Mutating a nanobody against the quinol monooxygenase YgiN

The target is YgiN from Breoghania, or possibly one domain of it: MSSVTILFHVRVRRDRRDDLMSALVDVARLSREEDLCLGYDSYVTDSSETDILVVQDWETMEAYEAHNRRAYVSSLFERFEPDLLEPARRTILAPINETASL

The starting nanobody is: QVQLVESGGGLVQAGGSLRLSCAASGFTISTYNAYWYRQAPGKEREWVAAIYAGGGSTRYADSVKGRFTISRDNAKNTVYLQMNSLKPEDTAVYYCNVLRYRPYTTDENYWGQGTQVTVSA

Here is the predicted structure of the unmutated complex.
Amino acid sequence: MSSVTILFHVRVRRDRRDDLMSALVDVARLSREEDLCLGYDSYVTDSSETDILVVQDWETMEAYEAHNRRAYVSSLFERFEPDLLEPARRTILAPINETASL
Amino acid sequence: QVQLVESGGGLVQAGGSLRLSCAASGFTISTYNAYWYRQAPGKEREWVAAIYAGGGSTRYADSVKGRFTISRDNAKNTVYLQMNSLKPEDTAVYYCNVLRYRPYTTDENYWGQGTQVTVSA
């Protein structure tokens, strides 16, 4: 089993974005307290009033999936799902410089 | 070829009913979460309803609860939105979306092209 990097791209209606940003600050703190969390960082962009990007690093995919089942995570998804402009998009990321040494 | 195609939109008087269909081709719709979104001119797109993969639990926006029903017919590979007691504020383009989470891969996400619903007073 290997580490995994997750990108969530979230688009939330403008009048709910600040509330979601505040909730993500708390979720990030709690997530970093999990033993198998390697990183949890949330970002806004300078070009969008609806977009939030969340980058997460976990020691294993299983740790990430267990994280999503925790109450503080599942309640976040339930609370904010109606405020999204589309379902959150999850992308698996790989580092550029590790396997493509040409 | 993966496609979602919405149909069933149209013009209806307030208090009337419409049934929207979202037909999938190139994949099995029952393994996906399915959603209806809508967008009125000049407004942000908004969530309307969801039916989740597996057990098929459903959720609704407060503005449509009790009037709209999302459902799935696996034999026809189709998701439906039954819209009853329609109001002028339900006027929008309605979009179908499906999303499947899979471990170790990027989520599979597909949108339909939209179908217009117009509710006259």

The site spans target strand residues Arg89 to Ile92, the preceding loop around Pro87, and helical residues including Met61, Glu65 and Glu81. The nanobody's CDR3 runs along the strand, while its framework, CDR1 and CDR2 cover the loop and the Glu81 region. Numbering is sequential along each chain, not by an antibody scheme.

All structures and mutation effects here are computed, not measured. Each candidate mutates the nanobody and is compared with the best design so far.

1. D107E makes the modelled interaction much weaker. In CDR3, Asp107 packs against target Arg90, forms a salt bridge with it and pairs with its backbone. Glutamate keeps the charge but loses the bridge and the backbone-to-backbone hydrogen bond, leaning on target Arg89 instead. Its extra length may fit poorly here.

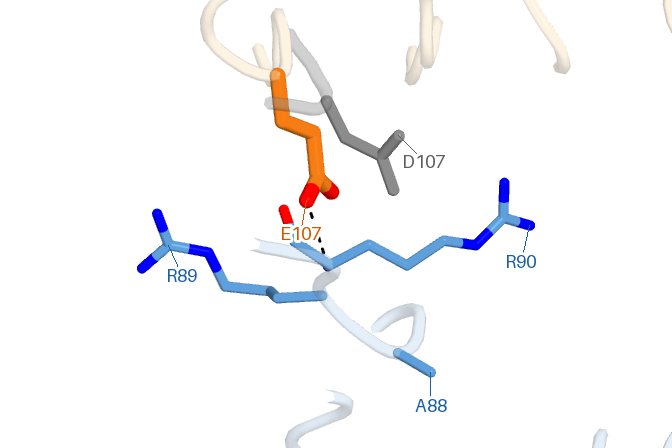
D107E beside target Ala88, Arg89 and Arg90, with the old side chain gray, the new one orange and the target blue. Dashes in these pictures mark polar contacts in a single prediction; a bond that most other predictions lack is treated as absent in the text.

2. D107T is predicted to destabilize the complex greatly. Threonine keeps the hydrogen bonds to the target's Arg90 backbone, but gives up the salt bridge and packs on Arg89 instead. Nanobody Tyr101 also leaves target Glu65, so the branched side chain may disturb the wider loop.

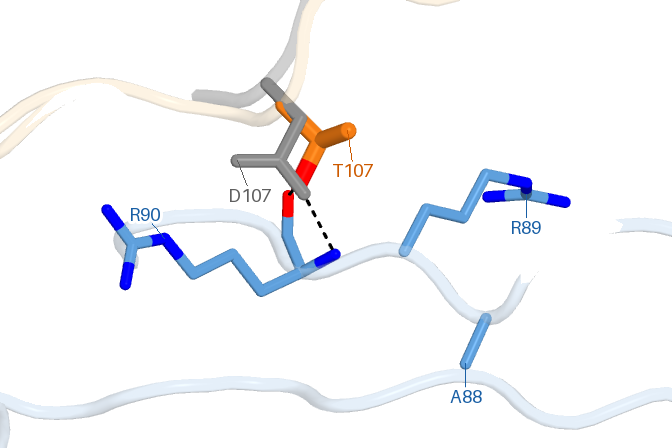
D107T with target Ala88, Arg89 and Arg90.

3. For Y101M, the predicted effect is strongly negative. CDR3's Tyr101 packs on target Glu65 and Arg90 and hydrogen-bonds to Glu65. Methionine has neither ring nor hydroxyl, and the nanobody can no longer be placed reliably.

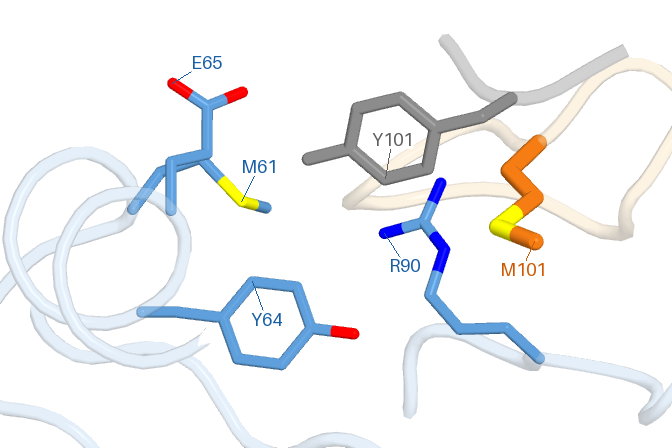
Y101M laid onto the earlier design's pose, near target Met61, Tyr64, Glu65 and Arg90.

4. Y101I also weakens the modelled interaction sharply, leaving the binding arrangement uncertain. With two aliphatic replacements faring alike, hydrophobicity alone seems insufficient against target Glu65 and Arg90.

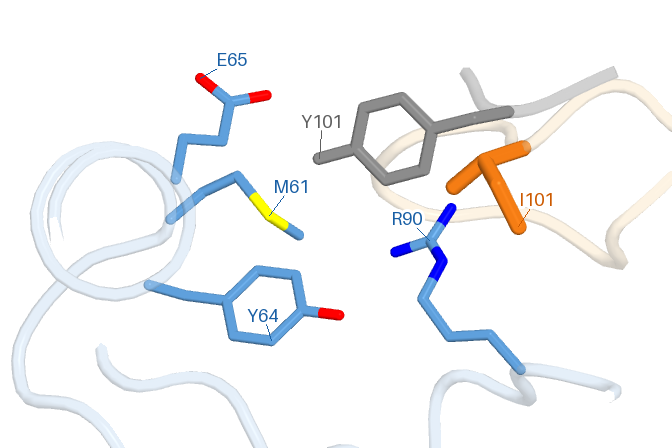
Y101I overlaid on the earlier pose, with target Met61, Tyr64, Glu65 and Arg90.

5. Y104F has a large negative predicted effect. Tyr104, in CDR3, rests against target Met61. Phenylalanine removes only the hydroxyl, yet no dependable pose emerges. The contacts do not explain this, since that hydroxyl has no evident partner on the target.

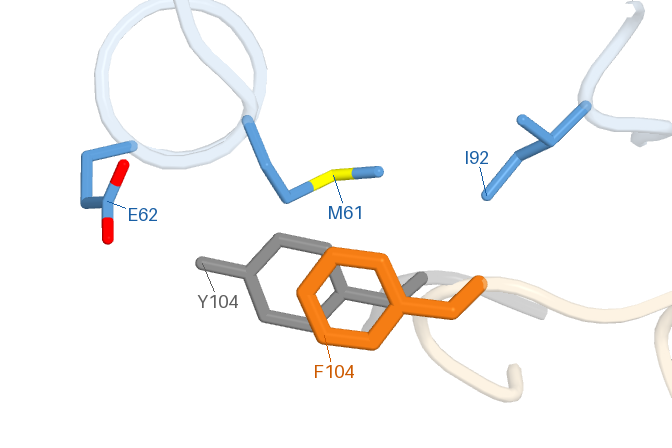
Y104F beside target Met61, Glu62 and Ile92.

6. With Y35M, the modelled interaction gets far weaker and the pose becomes uncertain. Tyr35 in CDR1 packs on target Pro87. Aromatic rings stack well against proline, and a flexible methionine probably offers a poorer surface.

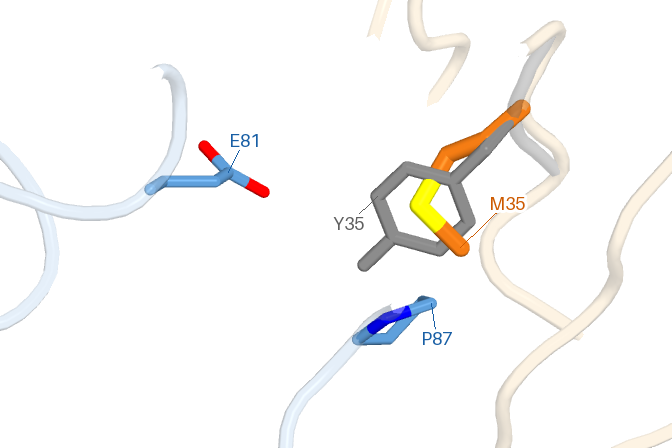
Y35M placed on the earlier pose, near target Glu81 and Pro87.

7. Y104W is predicted to be strongly destabilizing, and yields no trustworthy model of the complex. Tryptophan remains aromatic, but its double ring may be too bulky for tyrosine's place against target Met61.

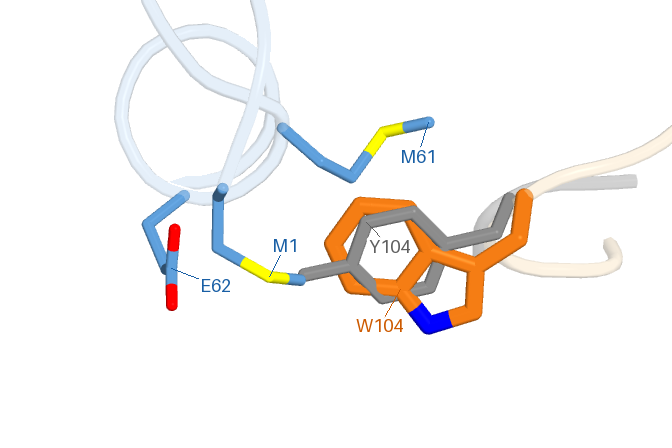
Y104W with target Met1, Met61 and Glu62.

8. D107N makes the modelled interaction much weaker. Asparagine is about the size of aspartate, yet loses every contact with target Arg90 and hydrogen-bonds to the backbone of target Ala88 instead. The damage thus appears to extend beyond the lost charge to the pairing with the strand.

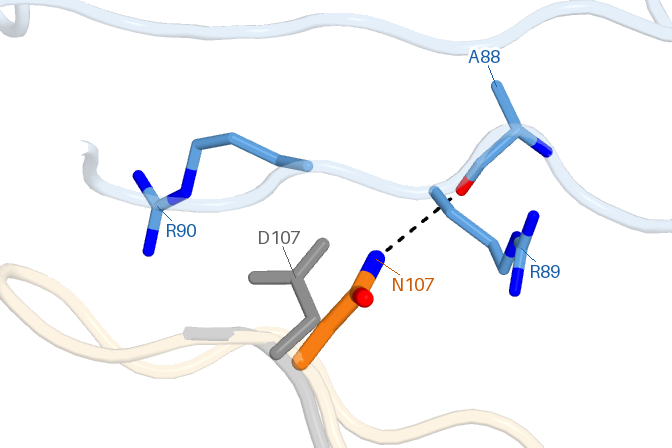
D107N alongside target Ala88, Arg89 and Arg90.

9. The predicted effect of Y35D is heavily negative, with no reliable pose. Aspartate removes the ring that covered target Pro87 and puts a negative charge near target Glu81. Either could contribute.

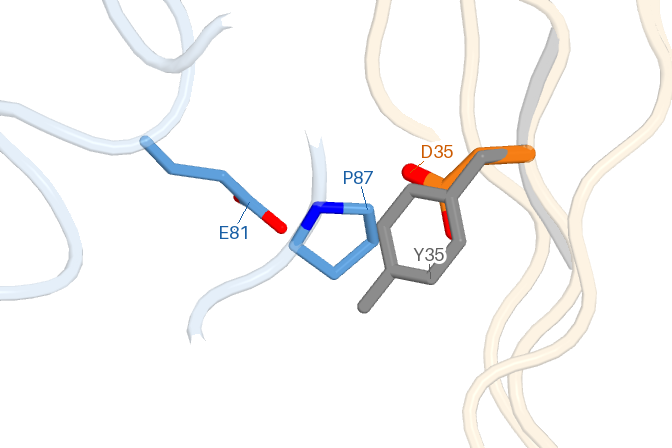
Y35D laid onto the earlier pose, with target Glu81 and Pro87.

10. R102G leaves the modelled interaction essentially unchanged and is not kept. This CDR3 residue hydrogen-bonds to target Arg90 through its backbone, which glycine can also do. Meanwhile, nanobody Tyr101 trades target Glu65 for the backbone of Ala88, and nanobody Asp107 loses its salt bridge. Neither original contact therefore seems indispensable.

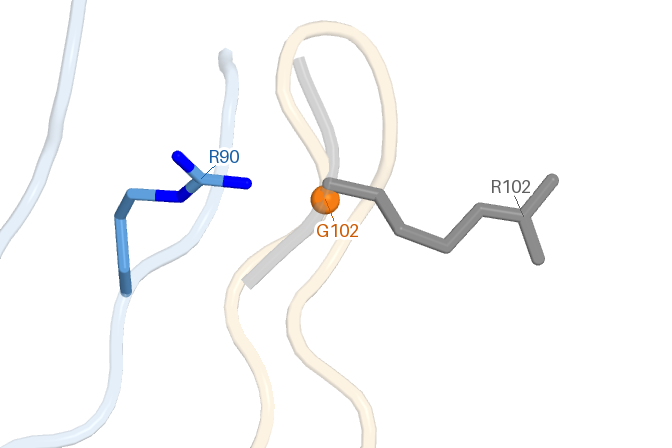
R102G next to target Arg90.

11. N109D is predicted to destabilize the complex severely. Asn109 in CDR3 only grazes target Arg89. An acid beside that arginine might look attractive, but the nanobody's placement becomes uncertain, and so faint a contact does not explain why.

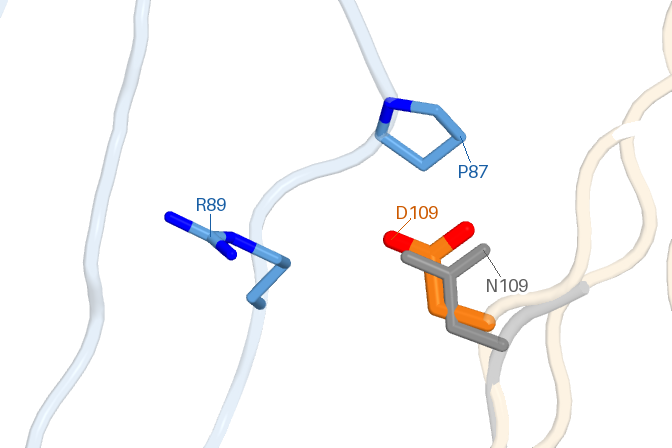
N109D overlaid on the earlier pose, near target Pro87 and Arg89.

12. With Y52K, the modelled interaction gets weaker. Tyr52 in CDR2 packs on target Glu81 and hydrogen-bonds to it. Lysine could in principle form a salt bridge, but makes no lasting target contact, and nanobody Arg59 loses its packing on target Pro82. A well-placed ring seems more useful here than a mobile opposite charge.

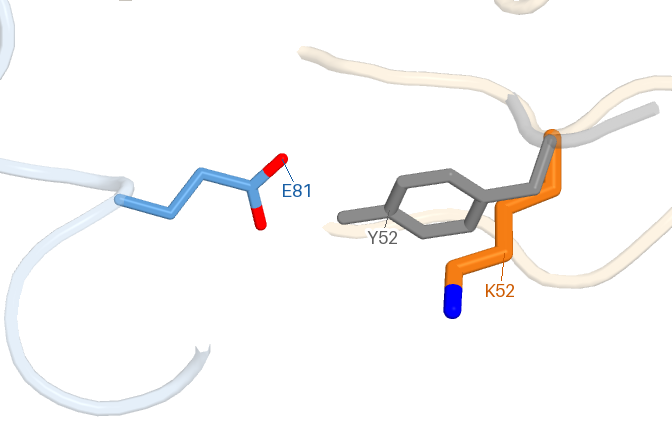
Y52K beside target Glu81.

13. Y104M has a strongly negative predicted effect. Exchanging the ring on target Met61 for a flexible chain leaves no convincing pose, suggesting that nonpolar contact alone is not enough.

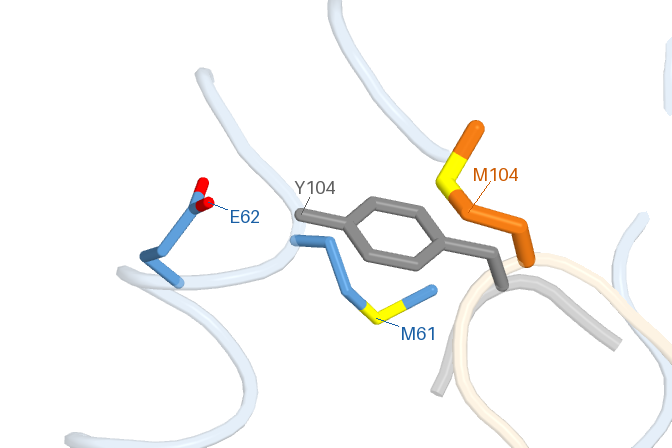
Y104M with target Met61 and Glu62.

14. Y104I likewise makes the modelled interaction far weaker, and its geometry is unreliable. Short, branched isoleucine probably cannot reproduce the flat face that tyrosine presents to target Met61.

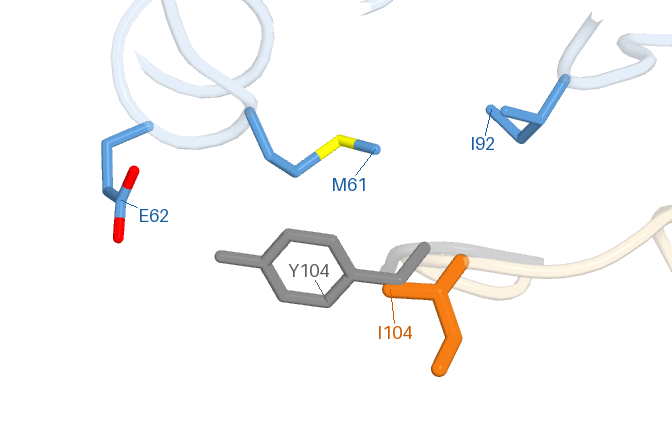
Y104I near target Met61, Glu62 and Ile92.

15. T106V is predicted to destabilize the complex. Thr106 in CDR3 packs on target Thr91 and hydrogen-bonds to the backbone of Ile92. Valine has a similar shape but no hydroxyl, and holds no stable target contact. Nanobody Asp107 also loses its backbone pairing with target Arg90, so the hydroxyl probably helps secure the loop to the strand.

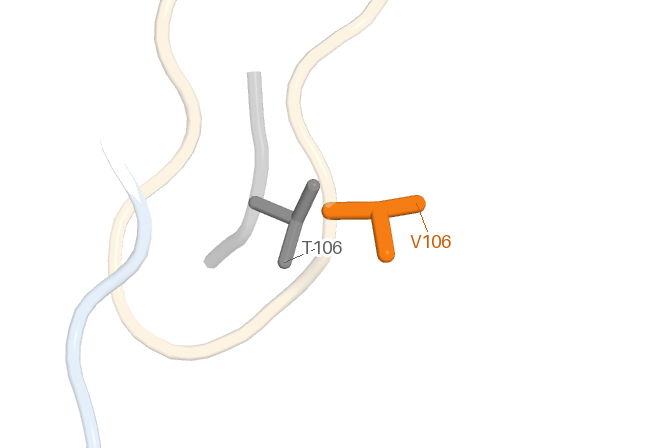
T106V, with the old nanobody laid onto the new pose and no target residue close enough to draw.

16. T105E makes the modelled interaction stronger, and this candidate becomes the best design so far. Both threonine and glutamate at this CDR3 position hydrogen-bond to target Arg90 through the backbone, so the contacts do not explain the gain. A change in loop shape or longer-range electrostatics is possible.

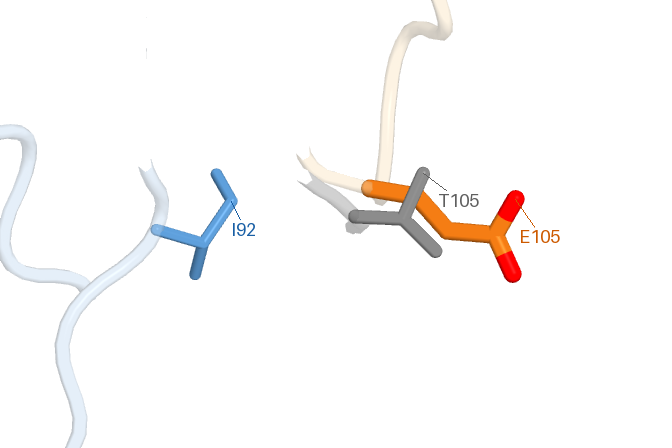
T105E beside target Ile92.

17. Y104F, now made with Glu105 in place, has a negative predicted effect. This time phenylalanine is modelled packing on target Met61, just as tyrosine does. The loss is smaller than before, hinting that Glu105 makes the design more tolerant, though the hydroxyl still seems useful.

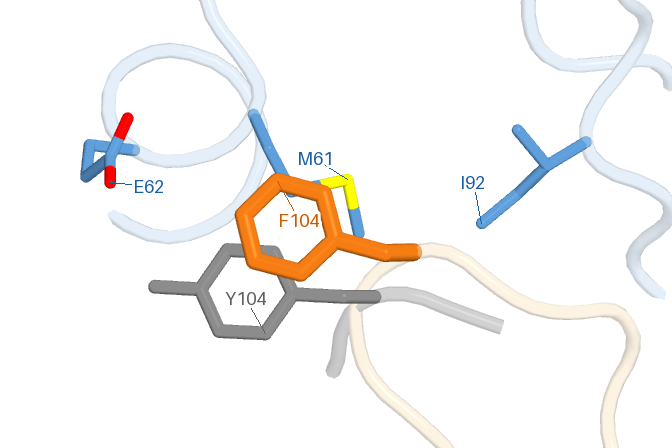
Y104F with target Met61, Glu62 and Ile92.

18. The predicted effect of Y104H is about neutral, so Tyr104 stays. Histidine preserves the packing on target Met61. Taken with the other replacements, this suggests a preference for a single aromatic ring bearing a polar group, although histidine is tried only alongside Glu105.

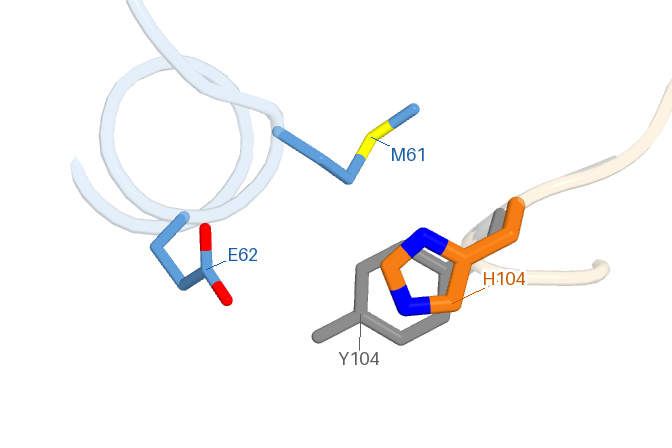
Y104H near target Met61 and Glu62.

19. D107S is predicted to stabilize the complex and is kept together with T105E. Serine gives up the salt bridge and packing with target Arg90, but retains the backbone pairing and adds a hydrogen bond to that backbone. Nanobody Tyr101 gains a hydrogen bond to the backbone of target Ala88, and nanobody Asn109 packs on target Arg89. A small, unbranched side chain may let CDR3 settle against the strand. However, threonine makes similar hydrogen bonds in candidate 2, without Glu105, so the contrast could reflect either branching or background.

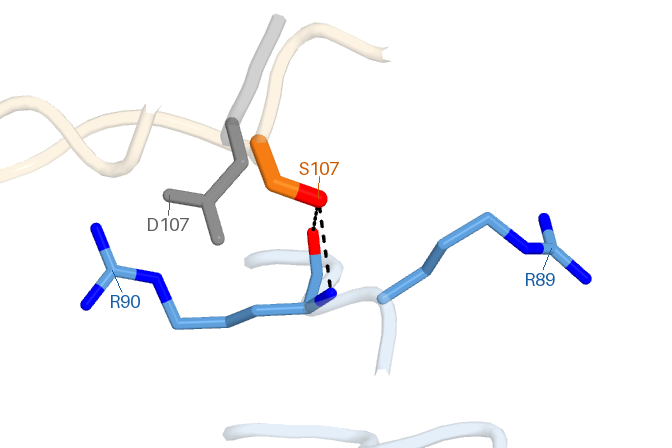
D107S beside target Arg89 and Arg90.

The best design overall is T105E/D107S, whose modelled interaction is much stronger than the starting one and whose interface is confidently predicted: QVQLVESGGGLVQAGGSLRLSCAASGFTISTYNAYWYRQAPGKEREWVAAIYAGGGSTRYADSVKGRFTISRDNAKNTVYLQMNSLKPEDTAVYYCNVLRYRPYETSENYWGQGTQVTVSA

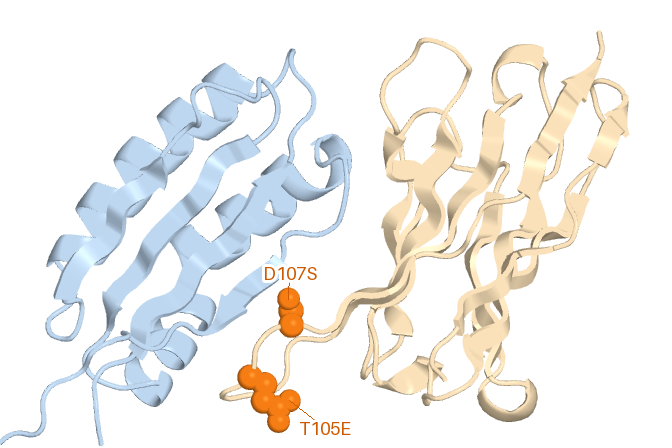
The final complex, with the target pale blue, the nanobody pale orange and the side chains that differ from the start as orange spheres.

The predictions favor a CDR3 that hydrogen-bonds along the target's Arg90 to Ile92 strand. Nanobody positions 102, 105 and 107 all use their backbones to engage Arg90. Position 102 tolerates glycine, 105 prefers glutamate to threonine, and 106 appears to need its hydroxyl. At 107, serine does best in the presence of Glu105, without a salt bridge, while glutamate, threonine and asparagine fare poorly in the starting design.

Aromatic residues support this pairing. The predictions favor nanobody Tyr35 on target Pro87, Tyr52 on target Glu81, and tyrosine or histidine at 104 on target Met61. They also favor nanobody Tyr101, which ends up packing on target Phe8 and Arg90. Nanobody Tyr37, Glu44, Arg45, Trp47, Arg59 and Trp111 contact the target around Glu81 to Pro87 in both the starting and final designs, but their preferences are untested.

The predictions argue against replacing the tested tyrosines with aliphatic side chains, enlarging the ring at 104, or adding a charge simply because its opposite lies nearby, as with Y52K and N109D.